# Minibinder mutations against a DUF4440 domain protein

The target was a DUF4440 domain-containing protein from *Sphingomonas edaphi*.

Target sequence: MFRYYLAVGAFWLASGLNTPVLAAPPSETDRRALEQLAADNDAAWNAKDVATIASQYADAGSVRVSPQSPVIVGRQPVTGFFNEAFSRRRGTHRHITNLDHIELISPDMAFADAAVRVEREEPDGTWVLVRTFRSVTIAVREGLAWKLRAVRAIPL

Starting binder sequence: EISEEMFREFYKAALRFYRRYLIKEGGDPSAASMSDEEIERRFDSLSREEQKRIVKMLLDEIAEQI

A model of the two together, with the target as the first chain:
């Protein structure tokens, strides 16, 4: 333990006496904004609103929706990907996302974990669970808005 | 517009899907132990129409997973 503190101290001196940026809990303002981003993404997904989904990605933002999917990089390829996927998917579905951990890696970069449920509406009006997964997300601040920089769905 | 890098990532996904296809529907369970290079050679030897059909099956699967 004592040697660990000396090594950490030497690191800070070598980095020019500035406090290094370490993972930290979000402010309440940032937590609310990131939770709102997730809620807005679910709403856009549920409405098949690809324009809104794509606007939530950073310019170089990326997504991988399953192990079978390629990584899709860039806002315009993300737009095309979701247009194609929604055109093929039949039925009414909904995402239910619960963020359960948020870390700020820097003032402008957050790492987030979420549990996601996907449900499908059946002909009788009931909703059945069709998929659950973890969403691991990097969000970045562009101006005053949080944007999705990397979204990775990890099957359970 | 799709970059060369993005096309390569999509092509890799198609090869992974094709391996699964051979095992389950293609009647060749030995595909599970084939090298990636052999899977690629077999996929590349398919007609253009058969390649398109495999890609469409992949896209349908992915659409169910968004």
């Amino acid at each position: 333990m004592f040697r660990y503190y000396l090594a950490v101290g030497a690191f800070w001196l070598a980095s020019g006496l500035n406090t290094p940026v370490l993972a930290a809990p979000p402010s309440e303002t940032d937590r609310r904004a990131l939770e709102q981003l997730a809620a807005d993404n679910d709403a856009a997904w549920n409405a098949k609103d690809v324009a809104t989904i794509a606007s939530q990605y950073a310019d170089a933002g990326s997504v991988r929706v399953s192990p079978q999917s390629p990584v899709i990089v860039g806002r315009q390829p993300v737009t095309g990907f979701f247009n194609e996927a929604f055109s093929r998917r039949r039925g009414t579905h909904r995402h239910i996302t619960n963020l359960d951990h948020i870390e700020l890696i820097s003032p402008d970069m957050a790492f987030a974990d979420a549990a996601v449920r996907v449900e499908r509406e059946e002909p009788d009006g009931t909703w059945v669970l069709v998929r659950t997964f973890r969403s691991v997300t990097i969000a970045v601040r562009e101006g005053l808005a949080w944007k999705l920089r990397a979204v990775r769905a990890i099957p359970l | 517009e799709i970059s060369e890098e993005m096309f390569r990532e999509f092509y890799k996904a198609a090869l992974r899907f094709y391996r699964r296809y051979l095992i389950k529907e293609g009647g060749d369970p030995s595909a599970a132990s084939m090298s990636d290079e052999e899977i690629e050679r077999r996929f590349d030897s398919l007609s253009r129409e058969e390649q398109k059909r495999i890609v469409k099956m992949l896209l349908d699967e992915i659409a169910e997973q968004i």

Every structure and binding outcome here was computed, and none was measured.

## I66F

With the starting binder as the template, I66F was predicted to impair binding. The binder's C-terminal I66 had nestled among target W45, V65, F81, F82, A85, F86 and R89, its backbone hydrogen-bonded to R89. The mutant could not be placed reliably. A rigid aromatic ring may have suited this largely hydrophobic site less well than the compact isoleucine.

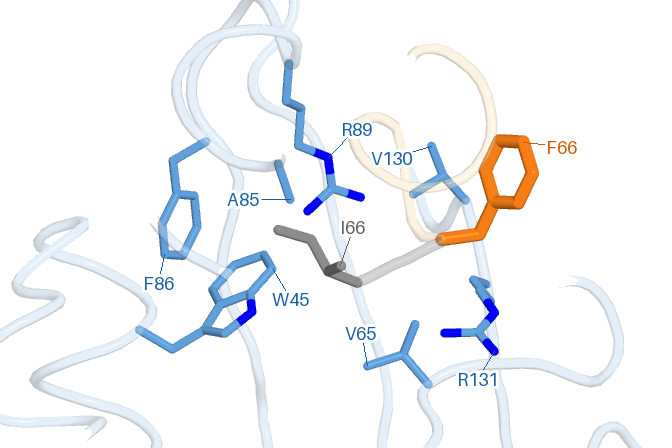
I66F overlaid on the template's pose near target W45, V65, F86 and R89, with the old side chain gray, the new one orange and target residues blue. Only one of the repeated predictions is pictured each time, with dashes for its possible hydrogen bonds; the text follows the consensus of the predictions, so the two can differ.

## I62L

I62L gave a predicted loss. In the binder's fourth helix, I62 had rested against target Q68, S69 and F81, whereas the leucine design found no dependable binding position. The two residues differ only in branching, so shape probably mattered here beyond hydrophobicity.

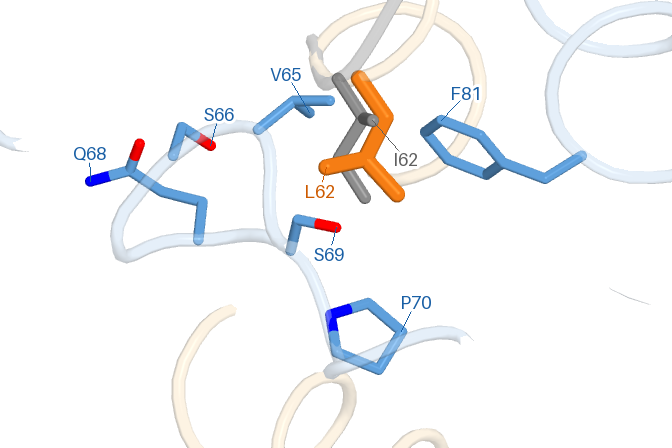
I62L overlaid on the template's pose, beside target Q68, S69 and F81.

## L59V

Shortening binder L59 to valine was predicted to weaken binding. The leucine, also in the fourth helix, had leaned on target R88, whose long side chain offers a nonpolar surface as well as a charge. The mutant's placement was uncertain, perhaps because valine reaches less far and is less favorable in a helix.

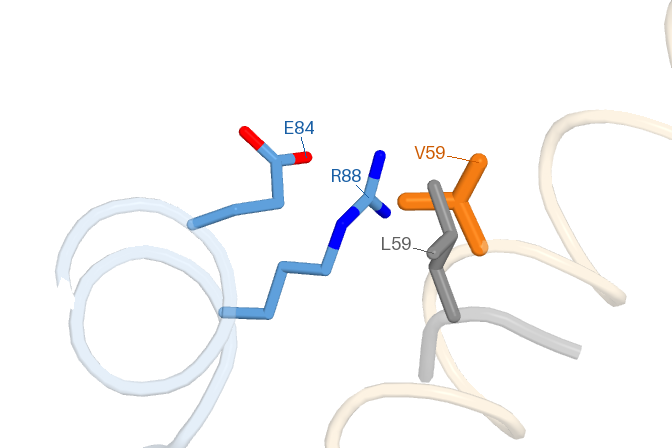
L59V overlaid on the template's pose, with target E84 and R88.

## L59M

L59M left predicted binding about the same. Methionine lay against target R88 as leucine had, suggesting that the position accepted different shapes given enough nonpolar reach. The template kept L59.

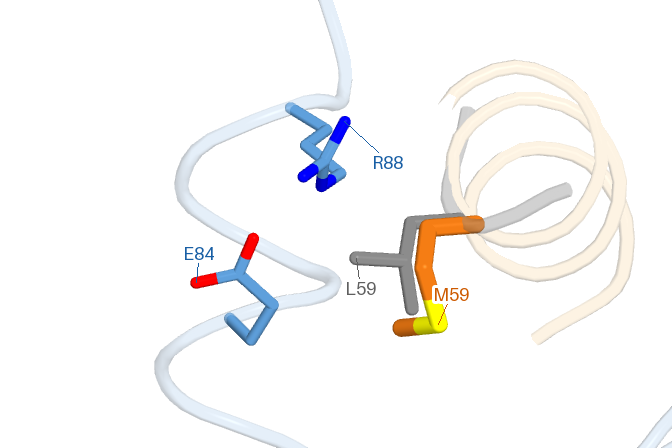
L59M beside target E84 and R88.

## A13V

A13V was predicted to improve binding, and this design became the template. In the binder's first helix, both alanine and valine touched P70 on a target loop, but valine's extra methyl groups plausibly covered the proline ring better. Elsewhere, binder M6 and L59 gained contact with target E84, and binder K56 with target R88, while binder I66 lost touch with target A85.

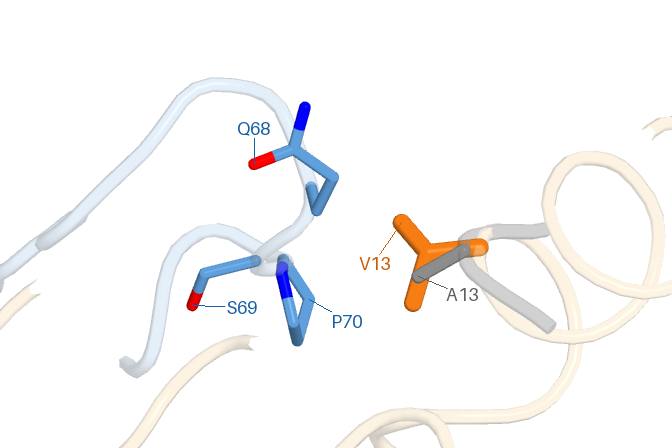
A13V next to target Q68, S69 and P70.

## I62H

A large predicted loss followed I62H. Isoleucine's fit against target Q68, S69 and F81 gave way to a complex that could not be modelled with confidence. Like leucine, histidine probably had the wrong shape, and its polar ring may have been a further liability beside F81.

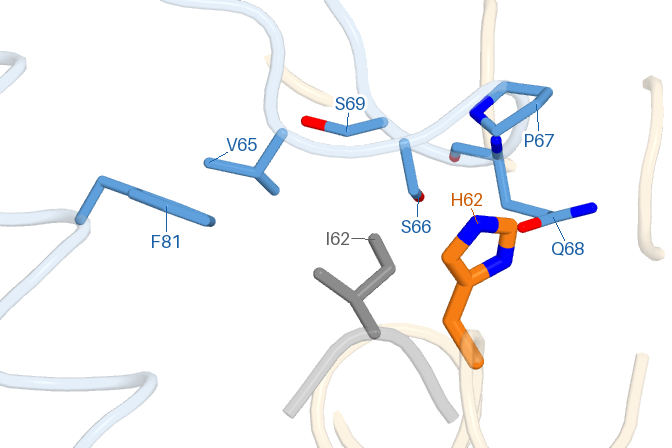
I62H overlaid on the template's pose, among target V65, Q68, S69 and F81.

## I66Y

I66Y was predicted to impair binding. In the current template, binder I66 touched target W45, V65 and F86. Tyrosine kept W45 and V65, lost F86, and reached F82, H95, F133 and A153, while its backbone hydrogen bond moved from target R89 to H95. Among other shifts, the backbone of binder A63's neighbor E64 bonded to target R131, and A63 itself left target R88. Together with I66F, this suggested that an aromatic ring disturbed the seating of the binder's end, whatever new surface it found.

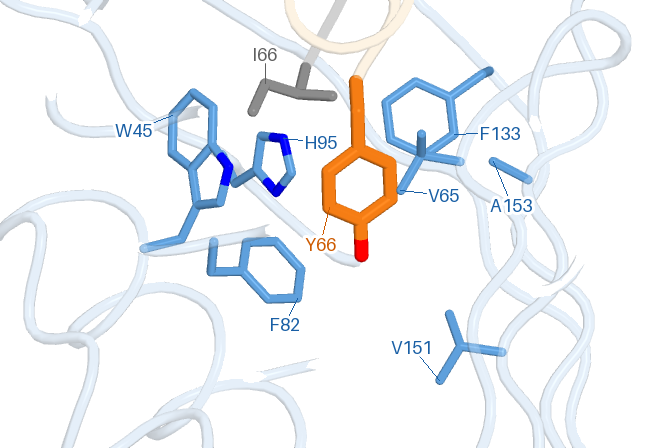
I66Y among target W45, V65, F82, H95, F133 and A153.

## E61A

Replacing binder E61 with alanine brought a predicted loss. This fourth-helix glutamate had only grazed target Q68, and alanine made no lasting contact. Binder L59 lost target E84 and binder Q65 no longer nestled against target S66, although binder M6 gained target G80 and F81. The glutamate may have offered Q68 a polar partner, but so faint a contact did not fully explain the result.

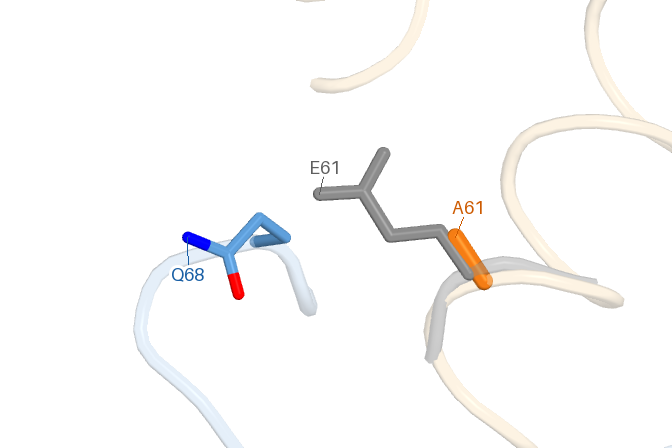
E61A near target Q68.

## K56E

K56E was predicted to impair binding severely. Binder K56, in the fourth helix, had lain against target R88, and the glutamate design had no trustworthy binding arrangement. An acid might have been expected to suit an arginine better than lysine did, so simple charge pairing could not account for the loss.

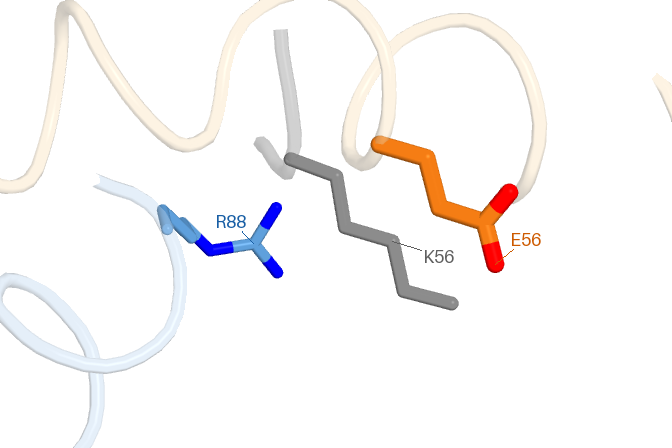
K56E overlaid on the template's pose, beside target R88.

## K56S

Serine at the same position produced a predicted gain, and K56S joined A13V in the template. Where lysine had merely touched target R88, binder S56 hydrogen-bonded to it through both side chain and backbone. A small, neutral polar residue may have let the arginine approach more closely than either long, charged one. Binder M6 also gained target G80 and F81, and binder I66 exchanged target F86 for F81. The L59 and Q65 contacts lost with E61A disappeared here too, so their loss alone was not decisive.

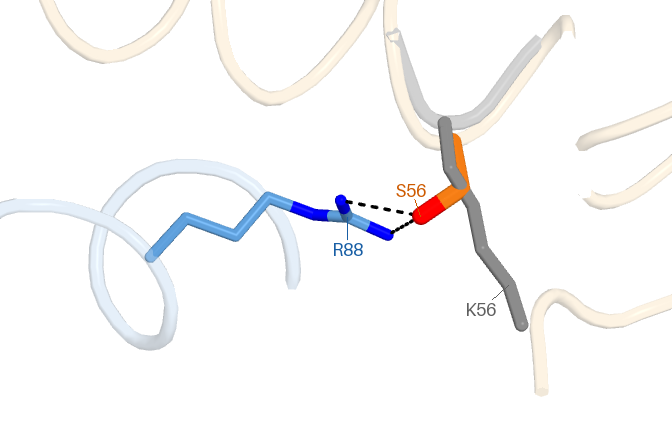
K56S beside target R88.

## V13I

V13I was predicted to reduce binding. Binder V13 had touched target P70, and isoleucine extended to target S69 as well. Since valine had outperformed alanine, the position seemed to have a preferred size, with the extra carbon perhaps crowding the loop.

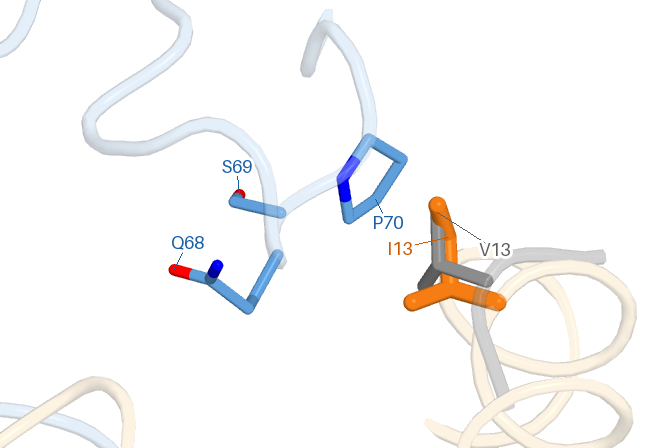
V13I next to target Q68, S69 and P70.

## D60I

D60I caused a large predicted loss. Binder D60, in the fourth helix, had formed a salt bridge with target R88, which isoleucine could not reproduce. No reliable complex emerged, consistent with this charge pair helping to anchor the helix.

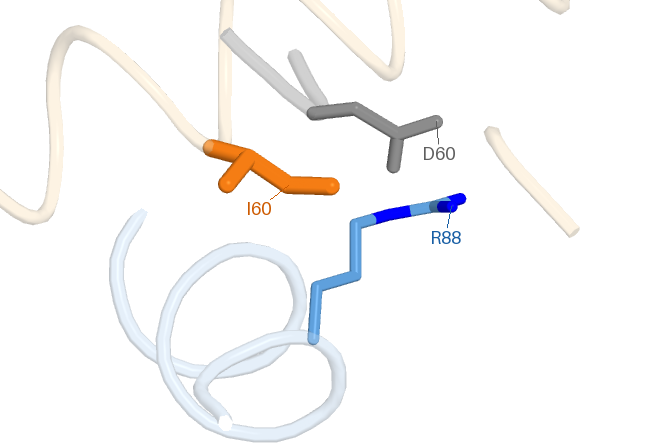
D60I beside target R88.

## I2R

Predicted binding fell sharply with I2R. Binder I2, in the N-terminal loop, had only brushed target E84 and R88, yet the arginine design could not be positioned with any certainty. Repulsion from R88 or a disturbance within the binder was possible, but the contacts left the cause unresolved.

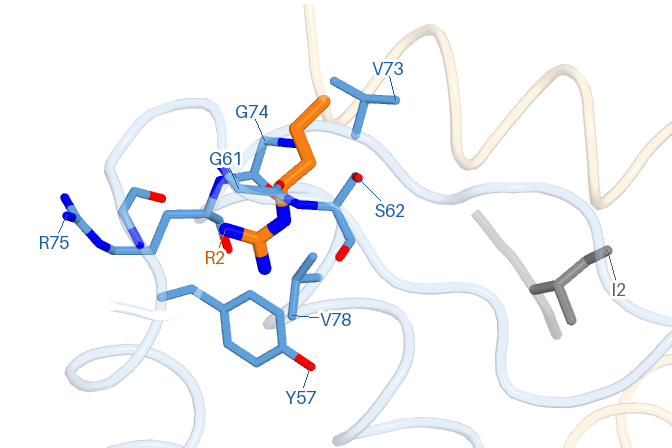
I2R overlaid on the template's pose, with target Y57, V73, G74 and R75 among the residues drawn.

## E9M

E9M was predicted to improve binding and was carried into the template. Binder E9, in the first helix, had skimmed target P70, V71, I72 and P77, whereas methionine settled against I72. A flexible hydrophobic side chain probably suited this nonpolar patch better than a carboxylate. Hydrogen bonds also appeared between binder E61 and target Q68, and between the backbone of binder I66 and target H93, while binder M6 lost target F81.

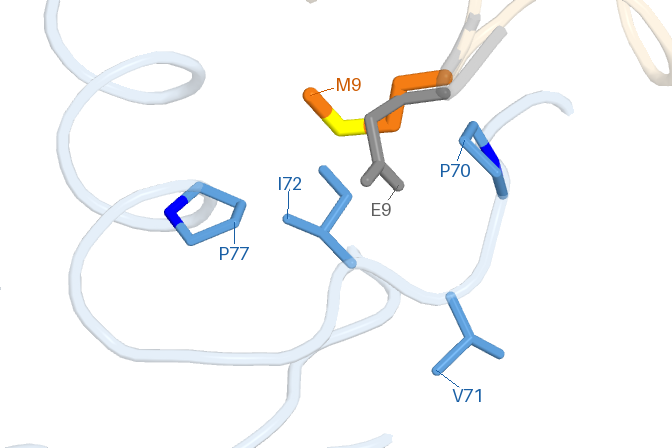
E9M near target P70, V71, I72 and P77.

## F10A

F10A led to a large predicted loss. From the first helix, binder F10 had spanned target P70 and F81, but alanine scarcely reached P70. The newly gained hydrogen bonds to target Q68 and H93 also vanished. Fresh contacts elsewhere, including binder E5 with target P77, did not compensate. The ring probably filled the space between the target's loop and helix.

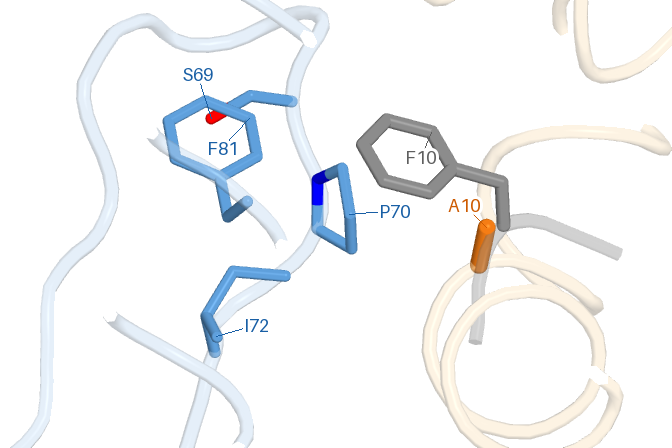
F10A among target S69, P70, I72 and F81.

## D60R

Reversing the charge with D60R was predicted to impair binding. Binder R60 still touched target R88, but the salt bridge was gone and its positive charge lay near target R90. Binder M6 and L59 gained contact with target F81 without making up the difference. Both substitutions at position 60 thus pointed to the value of the acid.

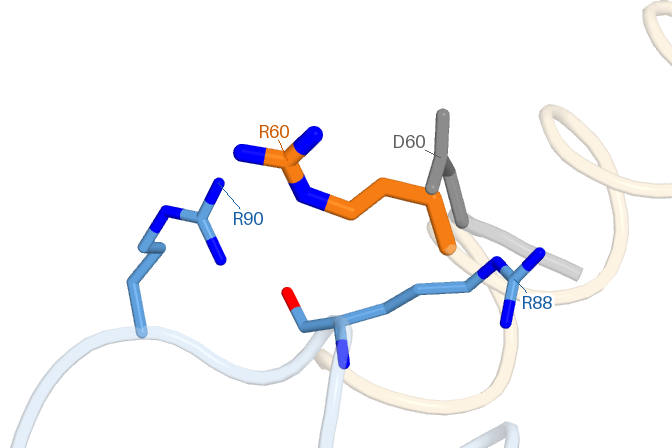
D60R beside target R88 and R90.

## R16P

R16P made little difference to predicted binding, and the template kept R16. This first-helix arginine had sat near the like-charged target R64, whereas proline had no persistent target contact. Small rearrangements included binder F10 meeting target S69 and binder L58 meeting target Q68. Either the repulsion was mild or proline's cost to the helix offset its removal.

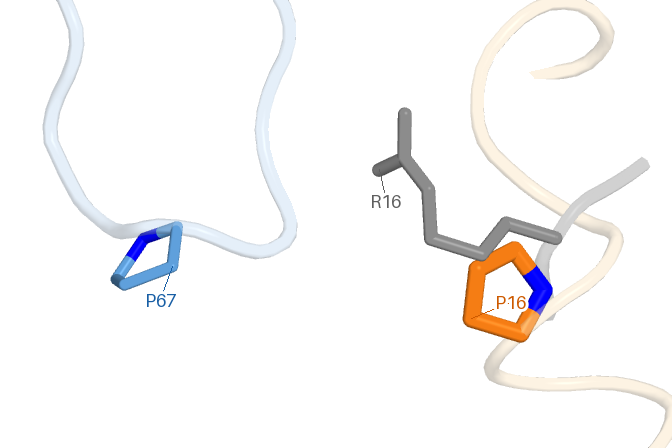
R16P near target P67.

## P29E

Predicted binding was essentially unchanged by P29E, which was not retained. Neither proline nor glutamate at this position in the binder's second helix made steady contact with the target, which probably explained the tolerance.

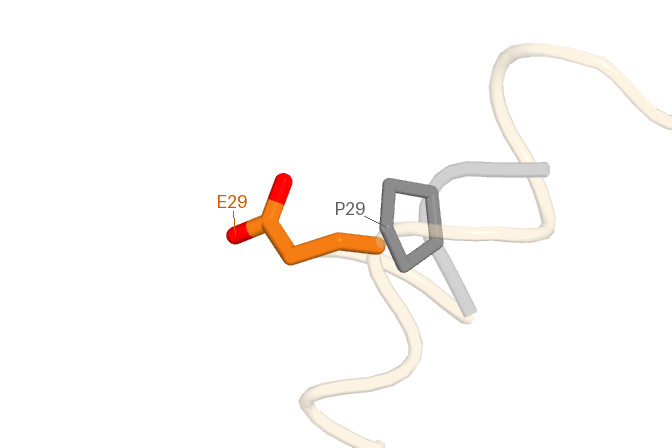
P29E, with no target residue close enough to be drawn.

## K12E

K12E was about neutral for predicted binding and was not adopted. Neither residue at this first-helix position engaged the target consistently. The hydrogen bond between binder E61 and target Q68 disappeared, suggesting that this bond was not essential.

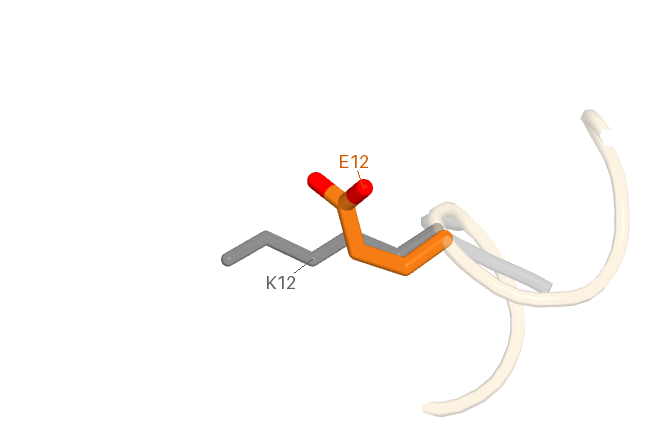
K12E, with no target residue near enough to be shown.

## The final design

The best design combined A13V, K56S and E9M. Its interface was modelled with confidence, and it was predicted to bind far better than the starting binder.

Final binder sequence: EISEEMFRMFYKVALRFYRRYLIKEGGDPSAASMSDEEIERRFDSLSREEQKRIVSMLLDEIAEQI

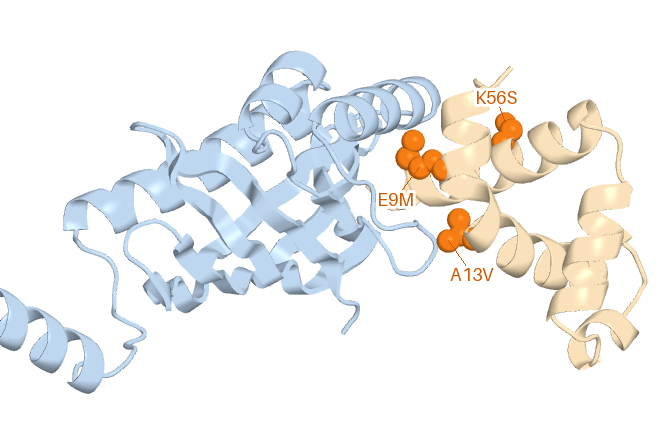
The final complex, with the target pale blue, the binder pale orange and the side chains that differ from the start as orange spheres.

## What the predictions favored

On the binder's first helix, the predictions favored well-sized hydrophobic residues: methionine at 9 against target I72, phenylalanine at 10 across target P70 and F81, and valine at 13 on P70. They disfavored alanine at 10, and both alanine and isoleucine did less well than valine at 13.

Around target R88, they favored a small hydrogen-bonding serine at binder position 56, leucine or methionine at 59, and aspartate at 60 for the salt bridge. Glutamate at 56, valine at 59, and isoleucine or arginine at 60 were choices to avoid.

Toward the binder's C-terminus, isoleucine was preferred over leucine or histidine at 62, against target Q68, S69 and F81, and over aromatic rings at 66, against target W45, V65 and F81. Binder Q65 supplied hydrogen bonds to target S66, Q68 and R131 in the final model, although it was never mutated, nor were the contacting residues M6 and A63.

At the margins, the predictions favored keeping binder I2 and E61 despite their initially faint contacts, while positions 12, 16 and 29 tolerated the mutations tried.